Problems in binder design against UPF0102 protein EYC68_19600

The target is UPF0102 protein EYC68_19600 from Chloroflexota bacterium; the sequence shown may be one domain of it.

Target sequence: MATNTHARKNFGDSAERLAALHLEQNGYQILARNVRTRYGEIDLVAQDADGLAFVEVKARRTRNHGAPEEALTPRKQLKLVQLGDTFIAEHELFHDKAWRIDVVAIELDKTGKLIRVEIIKNAVQM

Starting binder, a minibinder of 63 residues: NSEEENKEFEKEADELEEKIKESGTDDPELIKIISSLKQFIKEGVFTPRFIRKLIKMIKKMLQ

Predicted starting complex, target first:
């Protein structure tokens, strides 16, 4: 099953690009992509009128499996907060910026066509 | 960022840093922004649009 590594990466890259385009259409500016920290990777760093957003992109195939957006587990929420804290600590330019965690949920059909994109603003309460 | 575009950003950041040295300023905001710009270019994950925005901001502050 390691032979699908390129297809899985291409799927994730496509979903991230769709998320970025959708965010831009909704008043966000994309500042950075795939930012690595020692605790993991931030999918997108963006900003809008309300401040800086660390964006987690969640992509699913078929409507049957992902009709409602699943809640982030407490462990995932803590991880995303840790990533945001680390980013702020490492990038002095942003240390005074209000920041939040947003989720972009993407649903694709079996052929890879976009069915739905949803921005869940302030997805982790801090 | 393409490899060529990153080289152009690095050259521009170096030139701006030199101009800041020549100006003799110790403006903490300007020093923070140029330092951040060089860091962001080196990291390579920031969009060209954002990098160009930072460059433009520094140039305005040097007028």
């Amino acid at each position: 099953m390691a032979t699908n590594t390129h297809a899985r990466k291409n799927f994730g890259d496509s979903a991230e690009r769709l998320a970025a385009l959708h965010l831009e259409q909704n008043g966000y500016q994309i500042l950075a992509r795939n930012v690595r920290t020692r605790y993991g990777e931030i999918d997108l760093v963006a900003q809008d009128a309300d401040g800086l957003a660390f964006v987690e992109v969640k992509a699913r195939r078929t409507r049957n499996h992902g009709a409602p957006e699943e809640a982030l587990t407490p462990r995932k929420q803590l991880k995303l907060v840790q990533l945001g804290d680390t980013f702020i600590a490492e990038h002095e330019l942003f240390h005074d910026k209000a920041w939040r965690i947003d989720v972009v949920a993407i649903e694709l059909d079996k052929t890879g066509k976009l069915i739905r994109v949803e921005i869940i603003k302030n997805a982790v309460q801090m | 960022n393409s490899e060529e575009e990153n080289k152009e950003f690095e050259k521009e950041a170096d030139e701006l840093e030199e101009k800041i040295k020549e100006s003799g300023t110790d403006d903490p905001e300007l020093i923070k922004i140029i330092s951040s710009l060089k860091q962001f270019i080196k990291e390579g994950v920031f969009t060209p649009r954002f990098i160009r925005k930072l460059i433009k901001m520094i140039k305005k502050m040097l007028q």

The structures and binding effects described here are all computed; none has been measured.

Problem: Take the starting design as the parent, the design each variant is compared with until a better one replaces it. Is F50W, in the binder's third helix, deleterious to binding of the target?

Solution: No; it is predicted to be neutral, and the parent stays as it was. F50 packs against target residues L31 and F94, and W50 packs against the same two. Binder K53 also gains an H-bond to target Q29, with no predicted benefit overall. A likely reading is that this apolar patch accepts either aromatic ring.

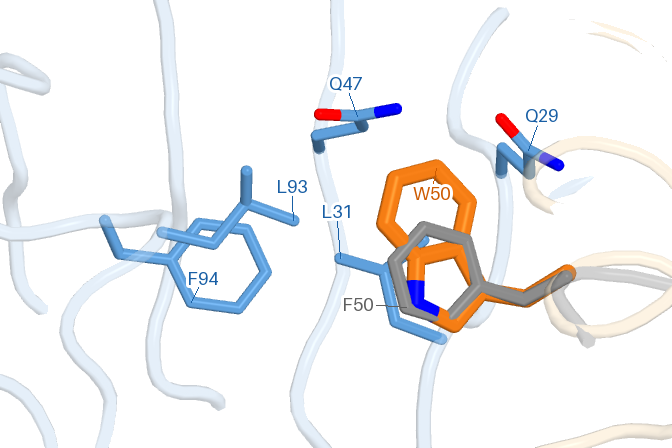
Close-up of F50W, with the old side chain in gray, the new one in orange and target residues, including L31 and F94, in blue. Dashes in these pictures mark polar contacts in a single prediction; a bond that most other predictions lack is treated as absent in the text.

Problem: Assess whether F40S, in the binder's second helix, damages binding to the target.

Solution: It does; predicted binding suffers badly, and the parent is kept. F40 packs against target H91, L93 and F94. With S40, the model no longer places the binder reliably, so there are no new contacts to read. The probable cause is that serine, small and polar, cannot replace the broad apolar surface of phenylalanine.

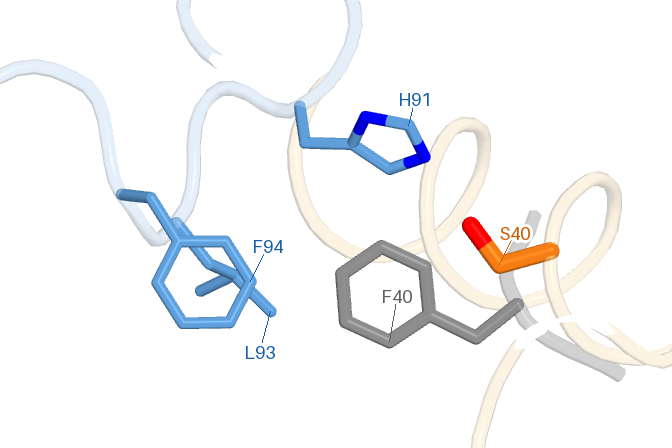
Close-up of F40S, with target residues H91, L93 and F94.

Problem: Rank F40W + K53E + L54I against the parent: which binds the target more strongly? Position 40 is in the second helix, and 53 and 54 are in the third.

Solution: The parent, by a large predicted margin, so none of the three mutations is carried forward. In the parent, F40 packs on target H91, L93 and F94, L54 packs on target L93, and K53 only grazes target Q29 and Q47. The variant has no dependable modelled placement. K53E reverses a charge, L54I reshapes an apolar side chain and F40W enlarges a ring, but the trial cannot say which of them does the harm.

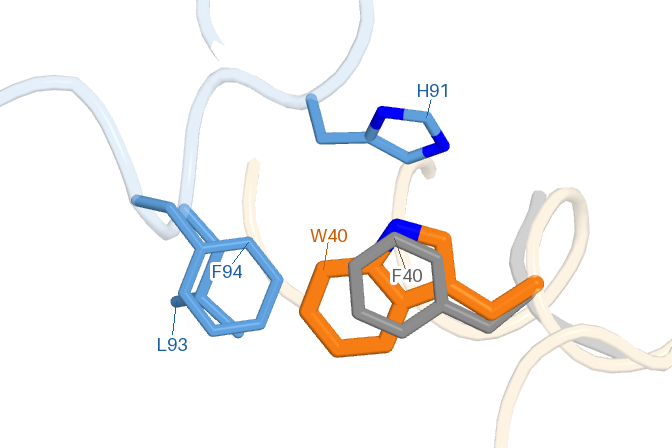
Close-up of F40W, laid onto the earlier design's pose, with target residues H91, L93 and F94.

Problem: Identify the impact of V45I + T47A, both in the loop between the second and third helices, on the binding strength of this binder.

Solution: Predicted binding strength falls sharply, and the parent stands. I45 keeps what V45 had: a backbone-to-backbone H-bond with target R33 and packing on target V35. A47 keeps only the backbone H-bond with target L31. It loses the T47 side chain's H-bond to the backbone of target I30, along with its packing on I30 and L31. New contacts from binder R49 to target E24 and from K53 to target Q29 do not make up the difference. The lost threonine contacts are the likelier cause, though the two mutations were not separated.

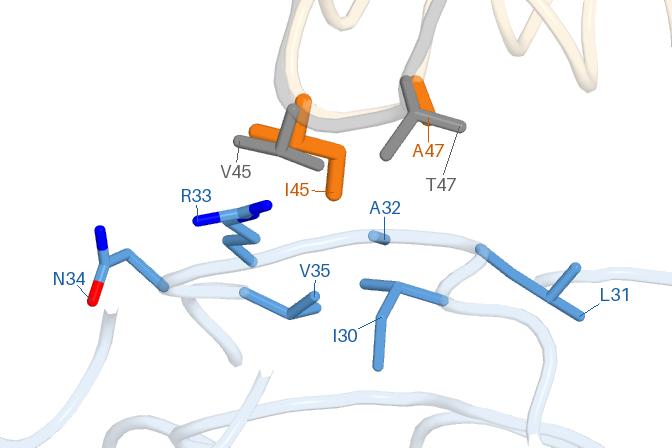
Close-up of V45I and T47A, with target residues I30 to V35.

Problem: Would F50D + M57K, both in the third helix, be a gain or a loss for binding to the target?

Solution: A loss, and a large one by prediction; the parent is unchanged. F50 packs on target L31 and F94, while M57 has no steady contact with the target. The variant gives no trustworthy bound model. A negative charge is probably a poor match for the apolar surface facing position 50, but M57K changed at the same time and cannot be cleared.

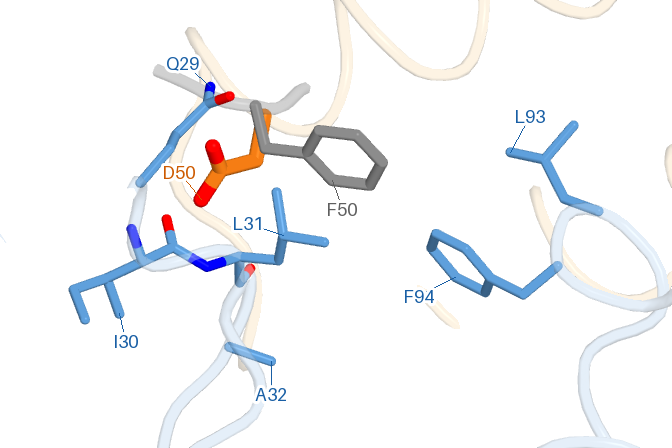
Close-up of F50D, with target residues including L31 and F94.

Problem: Is F50Y, at the same third-helix position, deleterious to binding of the target?

Solution: No; it is predicted to be advantageous, and the variant becomes the parent, carrying Y50. The tyrosine packs on target L31 and F94 just as the phenylalanine did. Binder K53 gains an H-bond to target Q29, but the same bond appeared with F50W, which brought no improvement. The listed contacts therefore do not explain the gain.

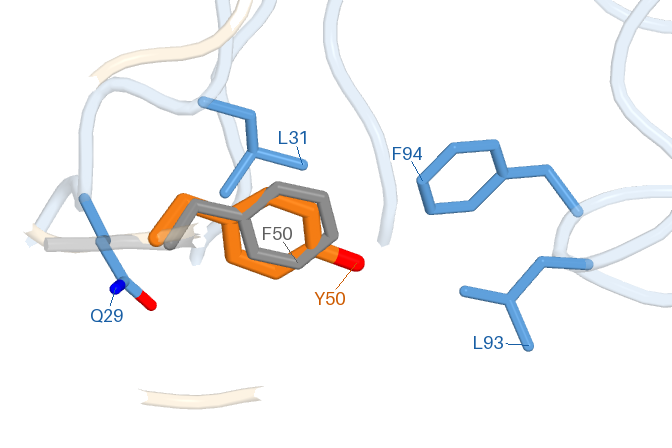
Close-up of F50Y, with target residues Q29, L31, L93 and F94.

Problem: Assess whether S36I, in the second helix, damages binding to the target.

Solution: It does; predicted binding is far weaker, and S36 stays. Both S36 and I36 pack on target L93, so the contacts alone do not account for the drop. Isoleucine is much bulkier than serine, and a lack of room is one possible reason.

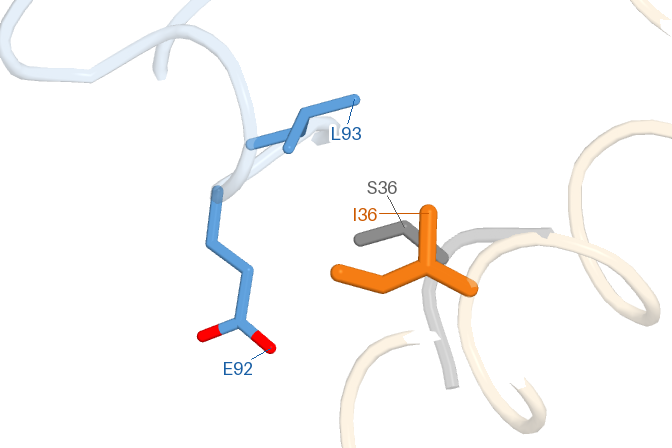
Close-up of S36I, with target residues E92 and L93.

Problem: Rank E43L + F46M + Y50F against the parent: which binds the target more strongly? These positions lie in the second helix, the loop and the third helix, in that order.

Solution: The parent is predicted to bind far more strongly, and it is retained. Its E43 makes an H-bond to target H91 and packs on it, and its F46 packs on target A32, F87 and H91. The variant's placement on the target cannot be relied on. Y50F merely restores the starting residue, which was modelled confidently there, so suspicion falls on E43L and F46M, together or singly. Between them they remove a charged, H-bonding side chain and an aromatic ring.

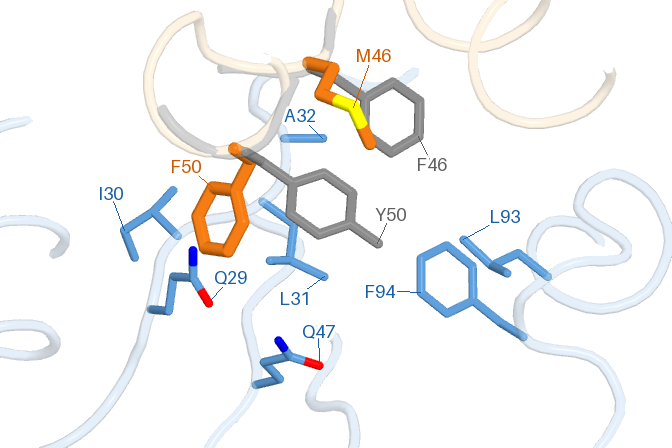
Close-up of Y50F and F46M, laid onto the earlier design's pose, with target residues including L31, A32 and F94.

Problem: Identify the impact of I33E + E43R + R49H on the binding strength of this binder. Positions 33 and 43 are in the second helix, and 49 is in the third.

Solution: Predicted binding strength decreases greatly, and the parent remains. E43 is the main contact lost, with its H-bond to and packing on target H91. I33 and R49 only skim target L93 and E24. The variant yields no convincing complex. E43R reverses the charge beside H91 and I33E puts a charge where an apolar side chain was; either could contribute, and the trial does not separate them.

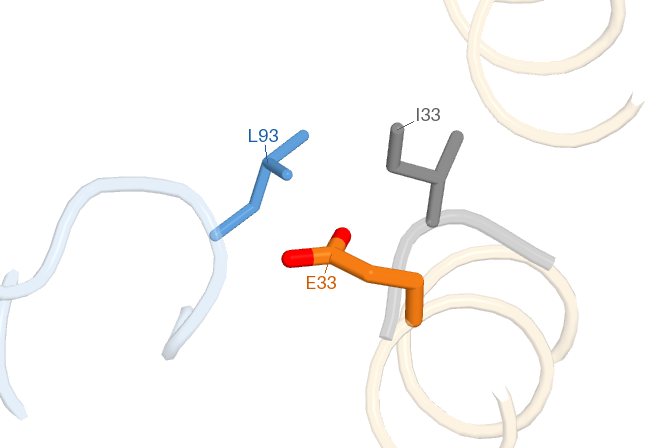
Close-up of I33E, with target residue L93.

Problem: Would R49Q + Y50E, neighbors in the third helix, be a gain or a loss for binding to the target?

Solution: A loss, predicted to be severe, so the parent keeps R49 and Y50. Y50 packs on target L31 and F94, whereas R49 has only slight contact with target E24. Again the model finds no reliable placement. As with F50D, an acidic side chain at position 50 probably suits the apolar surface badly, although here too a second mutation came with it.

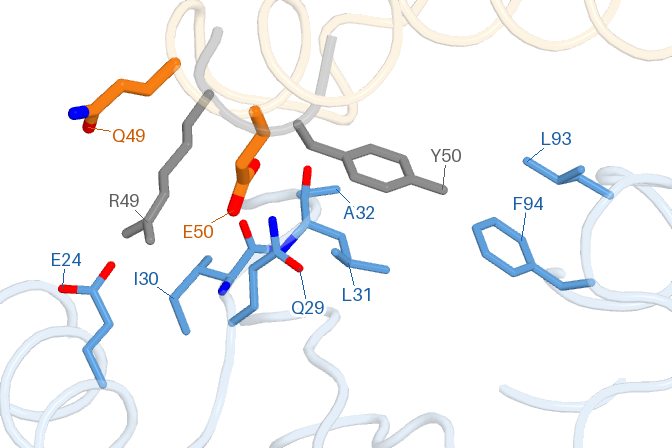
Close-up of Y50E and R49Q, laid onto the earlier design's pose, with target residues including E24, L31 and F94.

Problem: Is S35R + V45N, one mutation in the second helix and one in the loop, deleterious to binding of the target?

Solution: No; the pair is predicted to be advantageous, and both mutations join Y50 in the new parent. S35 had no steady target contact, while R35 forms a salt bridge with target E92, a pairing of opposite charges. N45 keeps the backbone H-bond with target R33 and the packing on V35, and its side chain adds an H-bond to the backbone of target N34. Either addition might help; the trial does not divide the credit.

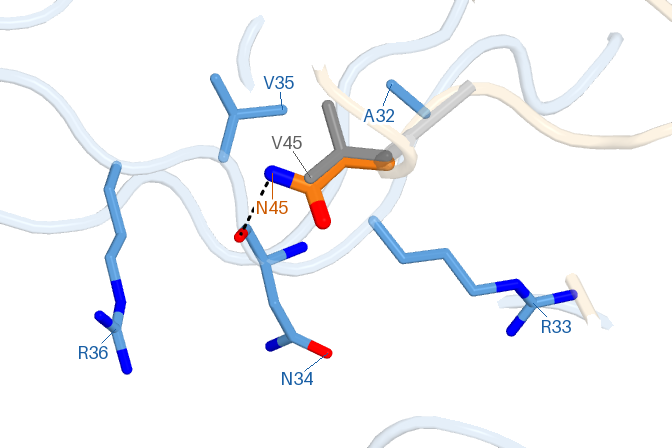
Close-up of V45N, with target residues A32 to R36.

Problem: Assess whether I34S + R52E + K53Q damages binding to the target. Position 34 is in the second helix, and the other two are in the third.

Solution: It doesn't; predicted binding improves, and all three mutations enter the parent. Positions 34 and 52 have no steady target contact before or after. Q53 preserves the H-bond that K53 made to target Q29, and binder K32 loses its packing on target L93. Nothing in these contacts explains the improvement, and it cannot be assigned to any one mutation.

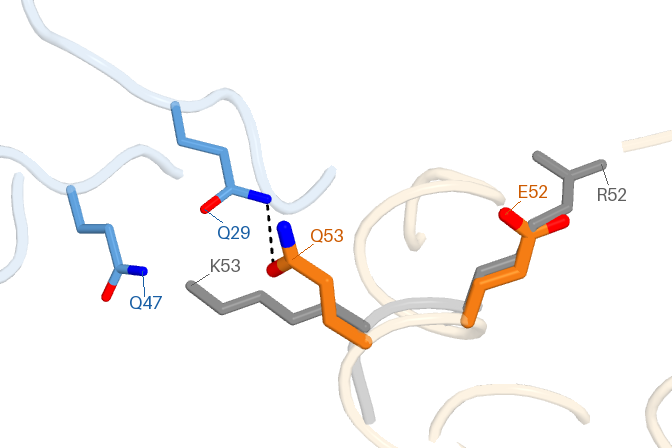
Close-up of K53Q and R52E, with target residues Q29 and Q47.

Problem: Rank F46Y, in the loop, against the parent: which binds the target more strongly?

Solution: The parent, by a wide predicted margin; F46 stays. F46 packs on target A32, F87 and H91. Y46 packs on A32 and V35 and makes an H-bond to H91, but the whole binder shifts. The salt bridge from R35 to target E92, the packing of S36 on L93 and the H-bond from Q39 to the backbone of E90 are all lost. K32 gains a salt bridge with E92, but binder E29 comes close to that same negative charge. The added polar hydroxyl may be what fits this mostly apolar site poorly.

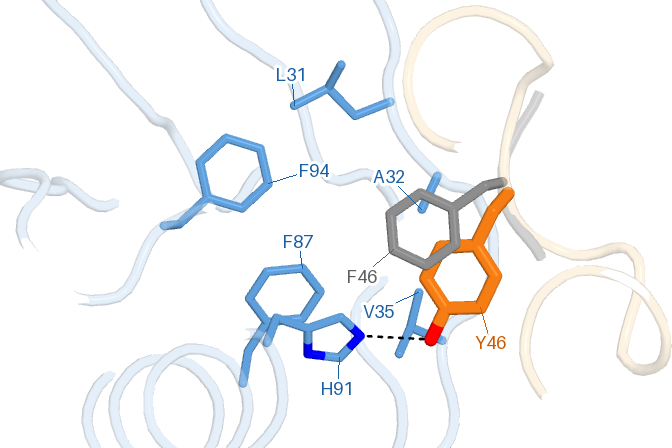
Close-up of F46Y, with target residues including A32, V35, F87 and H91.

Problem: Identify the impact of K32Q + Y50F, in the second and third helices, on the binding strength of this binder.

Solution: Predicted binding strength decreases, and the parent keeps K32 and Y50. Q32 still packs on target E92 and adds an H-bond to its backbone, while F50 packs on L31 and F94 as Y50 did. Binder R49 also gains packing on target Q29. The contacts thus give no clear reason. K32Q does remove a positive charge near acidic E92, and Y50F undoes a mutation that helped on its own; either may matter.

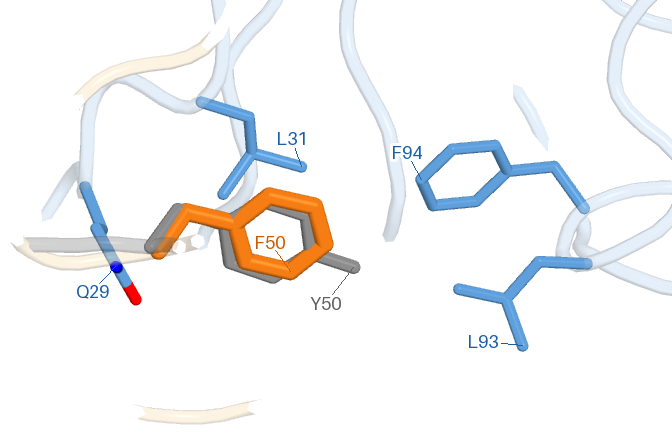
Close-up of Y50F, with target residues Q29, L31, L93 and F94.

Problem: Would E43L alone, in the second helix, be a gain or a loss for binding to the target?

Solution: A loss, by prediction, and E43 is retained. E43 makes an H-bond to target H91 and packs on it; L43 hardly meets it. F46 also loses its packing on H91, while K32 regains packing on target L93. The likely reason is simple: leucine has no polar group with which to bond to the histidine.

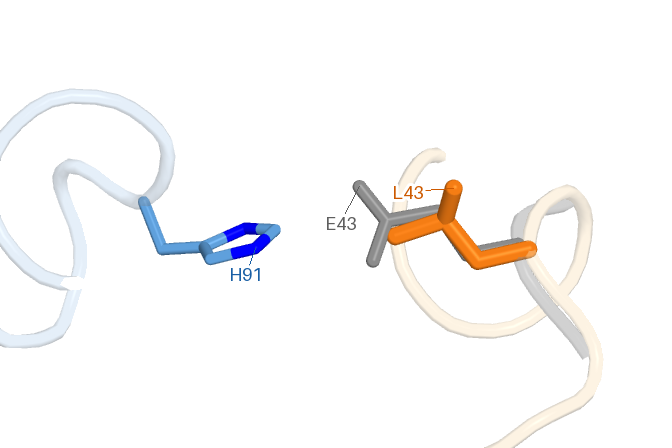
Close-up of E43L, with target residue H91.

Problem: Is N45V + R49Q, in the loop and the third helix, deleterious to binding of the target?

Solution: No; it is predicted to be neutral, and the parent is left unchanged. In the current parent, the N45 side chain makes an H-bond to the backbone of target R33. V45 loses that bond but keeps the backbone-to-backbone one with R33 and the packing on V35. R49 was only grazing target Q29, and Q49 has no steady contact. The extra asparagine bond therefore seems to add little, unless the two mutations offset each other.

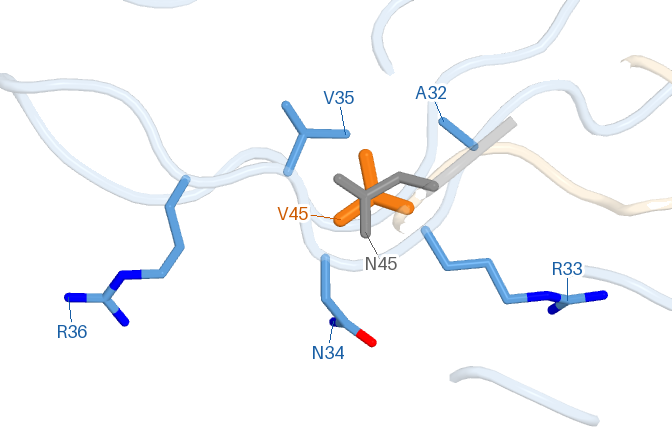
Close-up of N45V, with target residues A32 to R36.

Problem: Assess whether F46L + T47Y, adjacent in the loop, damages binding to the target.

Solution: It does; predicted binding suffers heavily, and the parent stays. L46 loses the packing on target F87 and H91 and has only faint contact with L31 and A32. Y47 spreads over target I30, L31, A32 and R33, yet gives up the T47 side chain's H-bond to the backbone of I30. F40 also loses its packing on L93. Loss of the ring at position 46 is a plausible cause, but T47Y may share the blame.

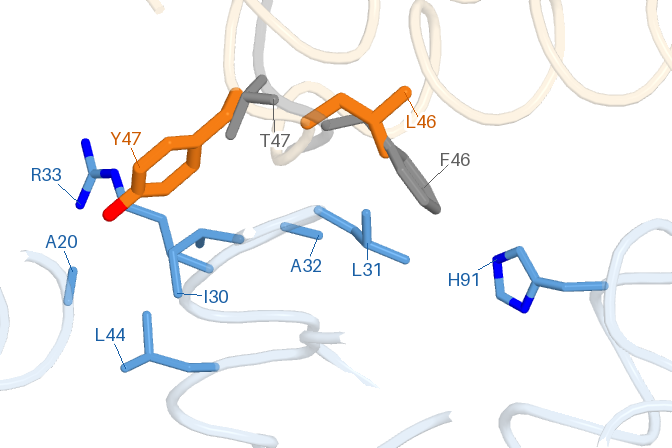
Close-up of T47Y and F46L, with target residues including I30, L31, A32, R33 and H91.

Problem: Rank N45V + F46W + R49T against the parent: which binds the target more strongly? The first two positions are in the loop, the third in the third helix.

Solution: Neither; they are predicted to be about equal, and the parent is kept. W46 packs on target L31, A32, F87 and F94, giving up H91 but keeping a broad aromatic contact. V45 retains the backbone H-bond with R33 and the packing on V35, and T49, like R49, barely reaches Q29. A large apolar ring at position 46 probably preserves what matters there.

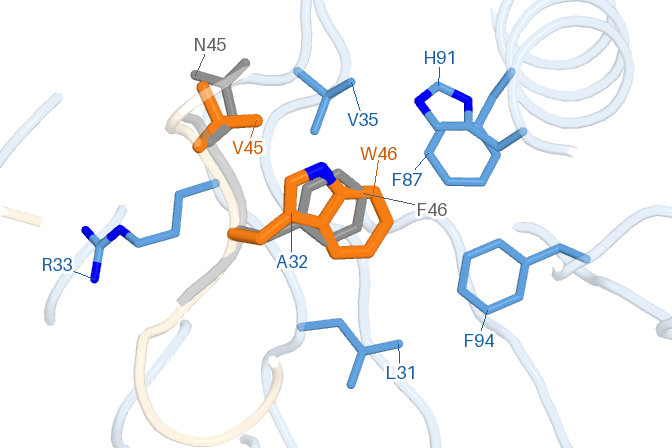
Close-up of F46W and N45V, with target residues including A32, V35, F87 and F94.

The best design by prediction is therefore the last parent, which carries S35R, I34S, V45N, F50Y, R52E and K53Q. It is predicted to bind far better than the starting design.

Final sequence: NSEEENKEFEKEADELEEKIKESGTDDPELIKISRSLKQFIKEGNFTPRYIEQLIKMIKKMLQ

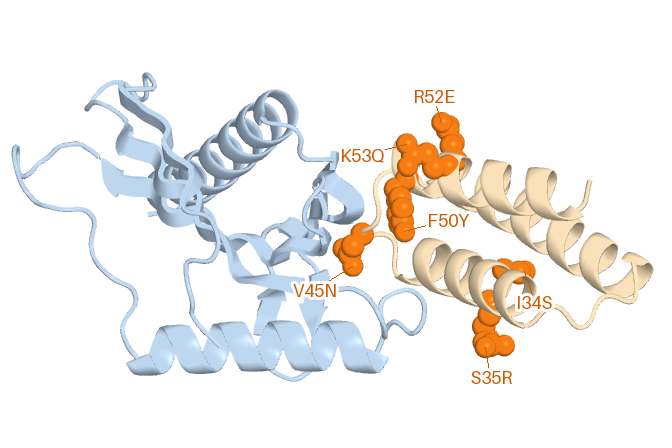
The whole final complex, with the target in pale blue, the binder in pale orange and the side chains that differ from the start as orange spheres.

What does this target want from a binder? The predictions favor aromatic side chains at three binder positions. At 40, phenylalanine covers target H91, L93 and F94; serine fails there, and tryptophan failed only in company. At 50, tyrosine is favored over phenylalanine, with tryptophan about equal to phenylalanine, against target L31 and F94; both acids failed, each alongside another mutation. At 46, phenylalanine suits target A32, F87 and H91, and tryptophan was tolerated in a combination. Tyrosine is strongly disfavored there, and leucine and methionine appeared only in failing combinations.

Around these rings, polar contacts need matching partners. Glutamate at 43 suits target H91, and leucine weakens predicted binding. Arginine at 35 can pair with target E92, though its gain came together with V45N. Threonine at 47 bonds to the backbone of I30, and both variants that replaced it did badly, each with a second mutation. Position 45 accepts valine or asparagine, and lysine or glutamine at 53 can reach target Q29.

The predictions advise against bulk at position 36, where isoleucine is costly, and against acidic side chains facing L31 and F94. They also show that similar contacts can come with quite different outcomes, so a contact list is a guide to the next mutation, not a verdict on it.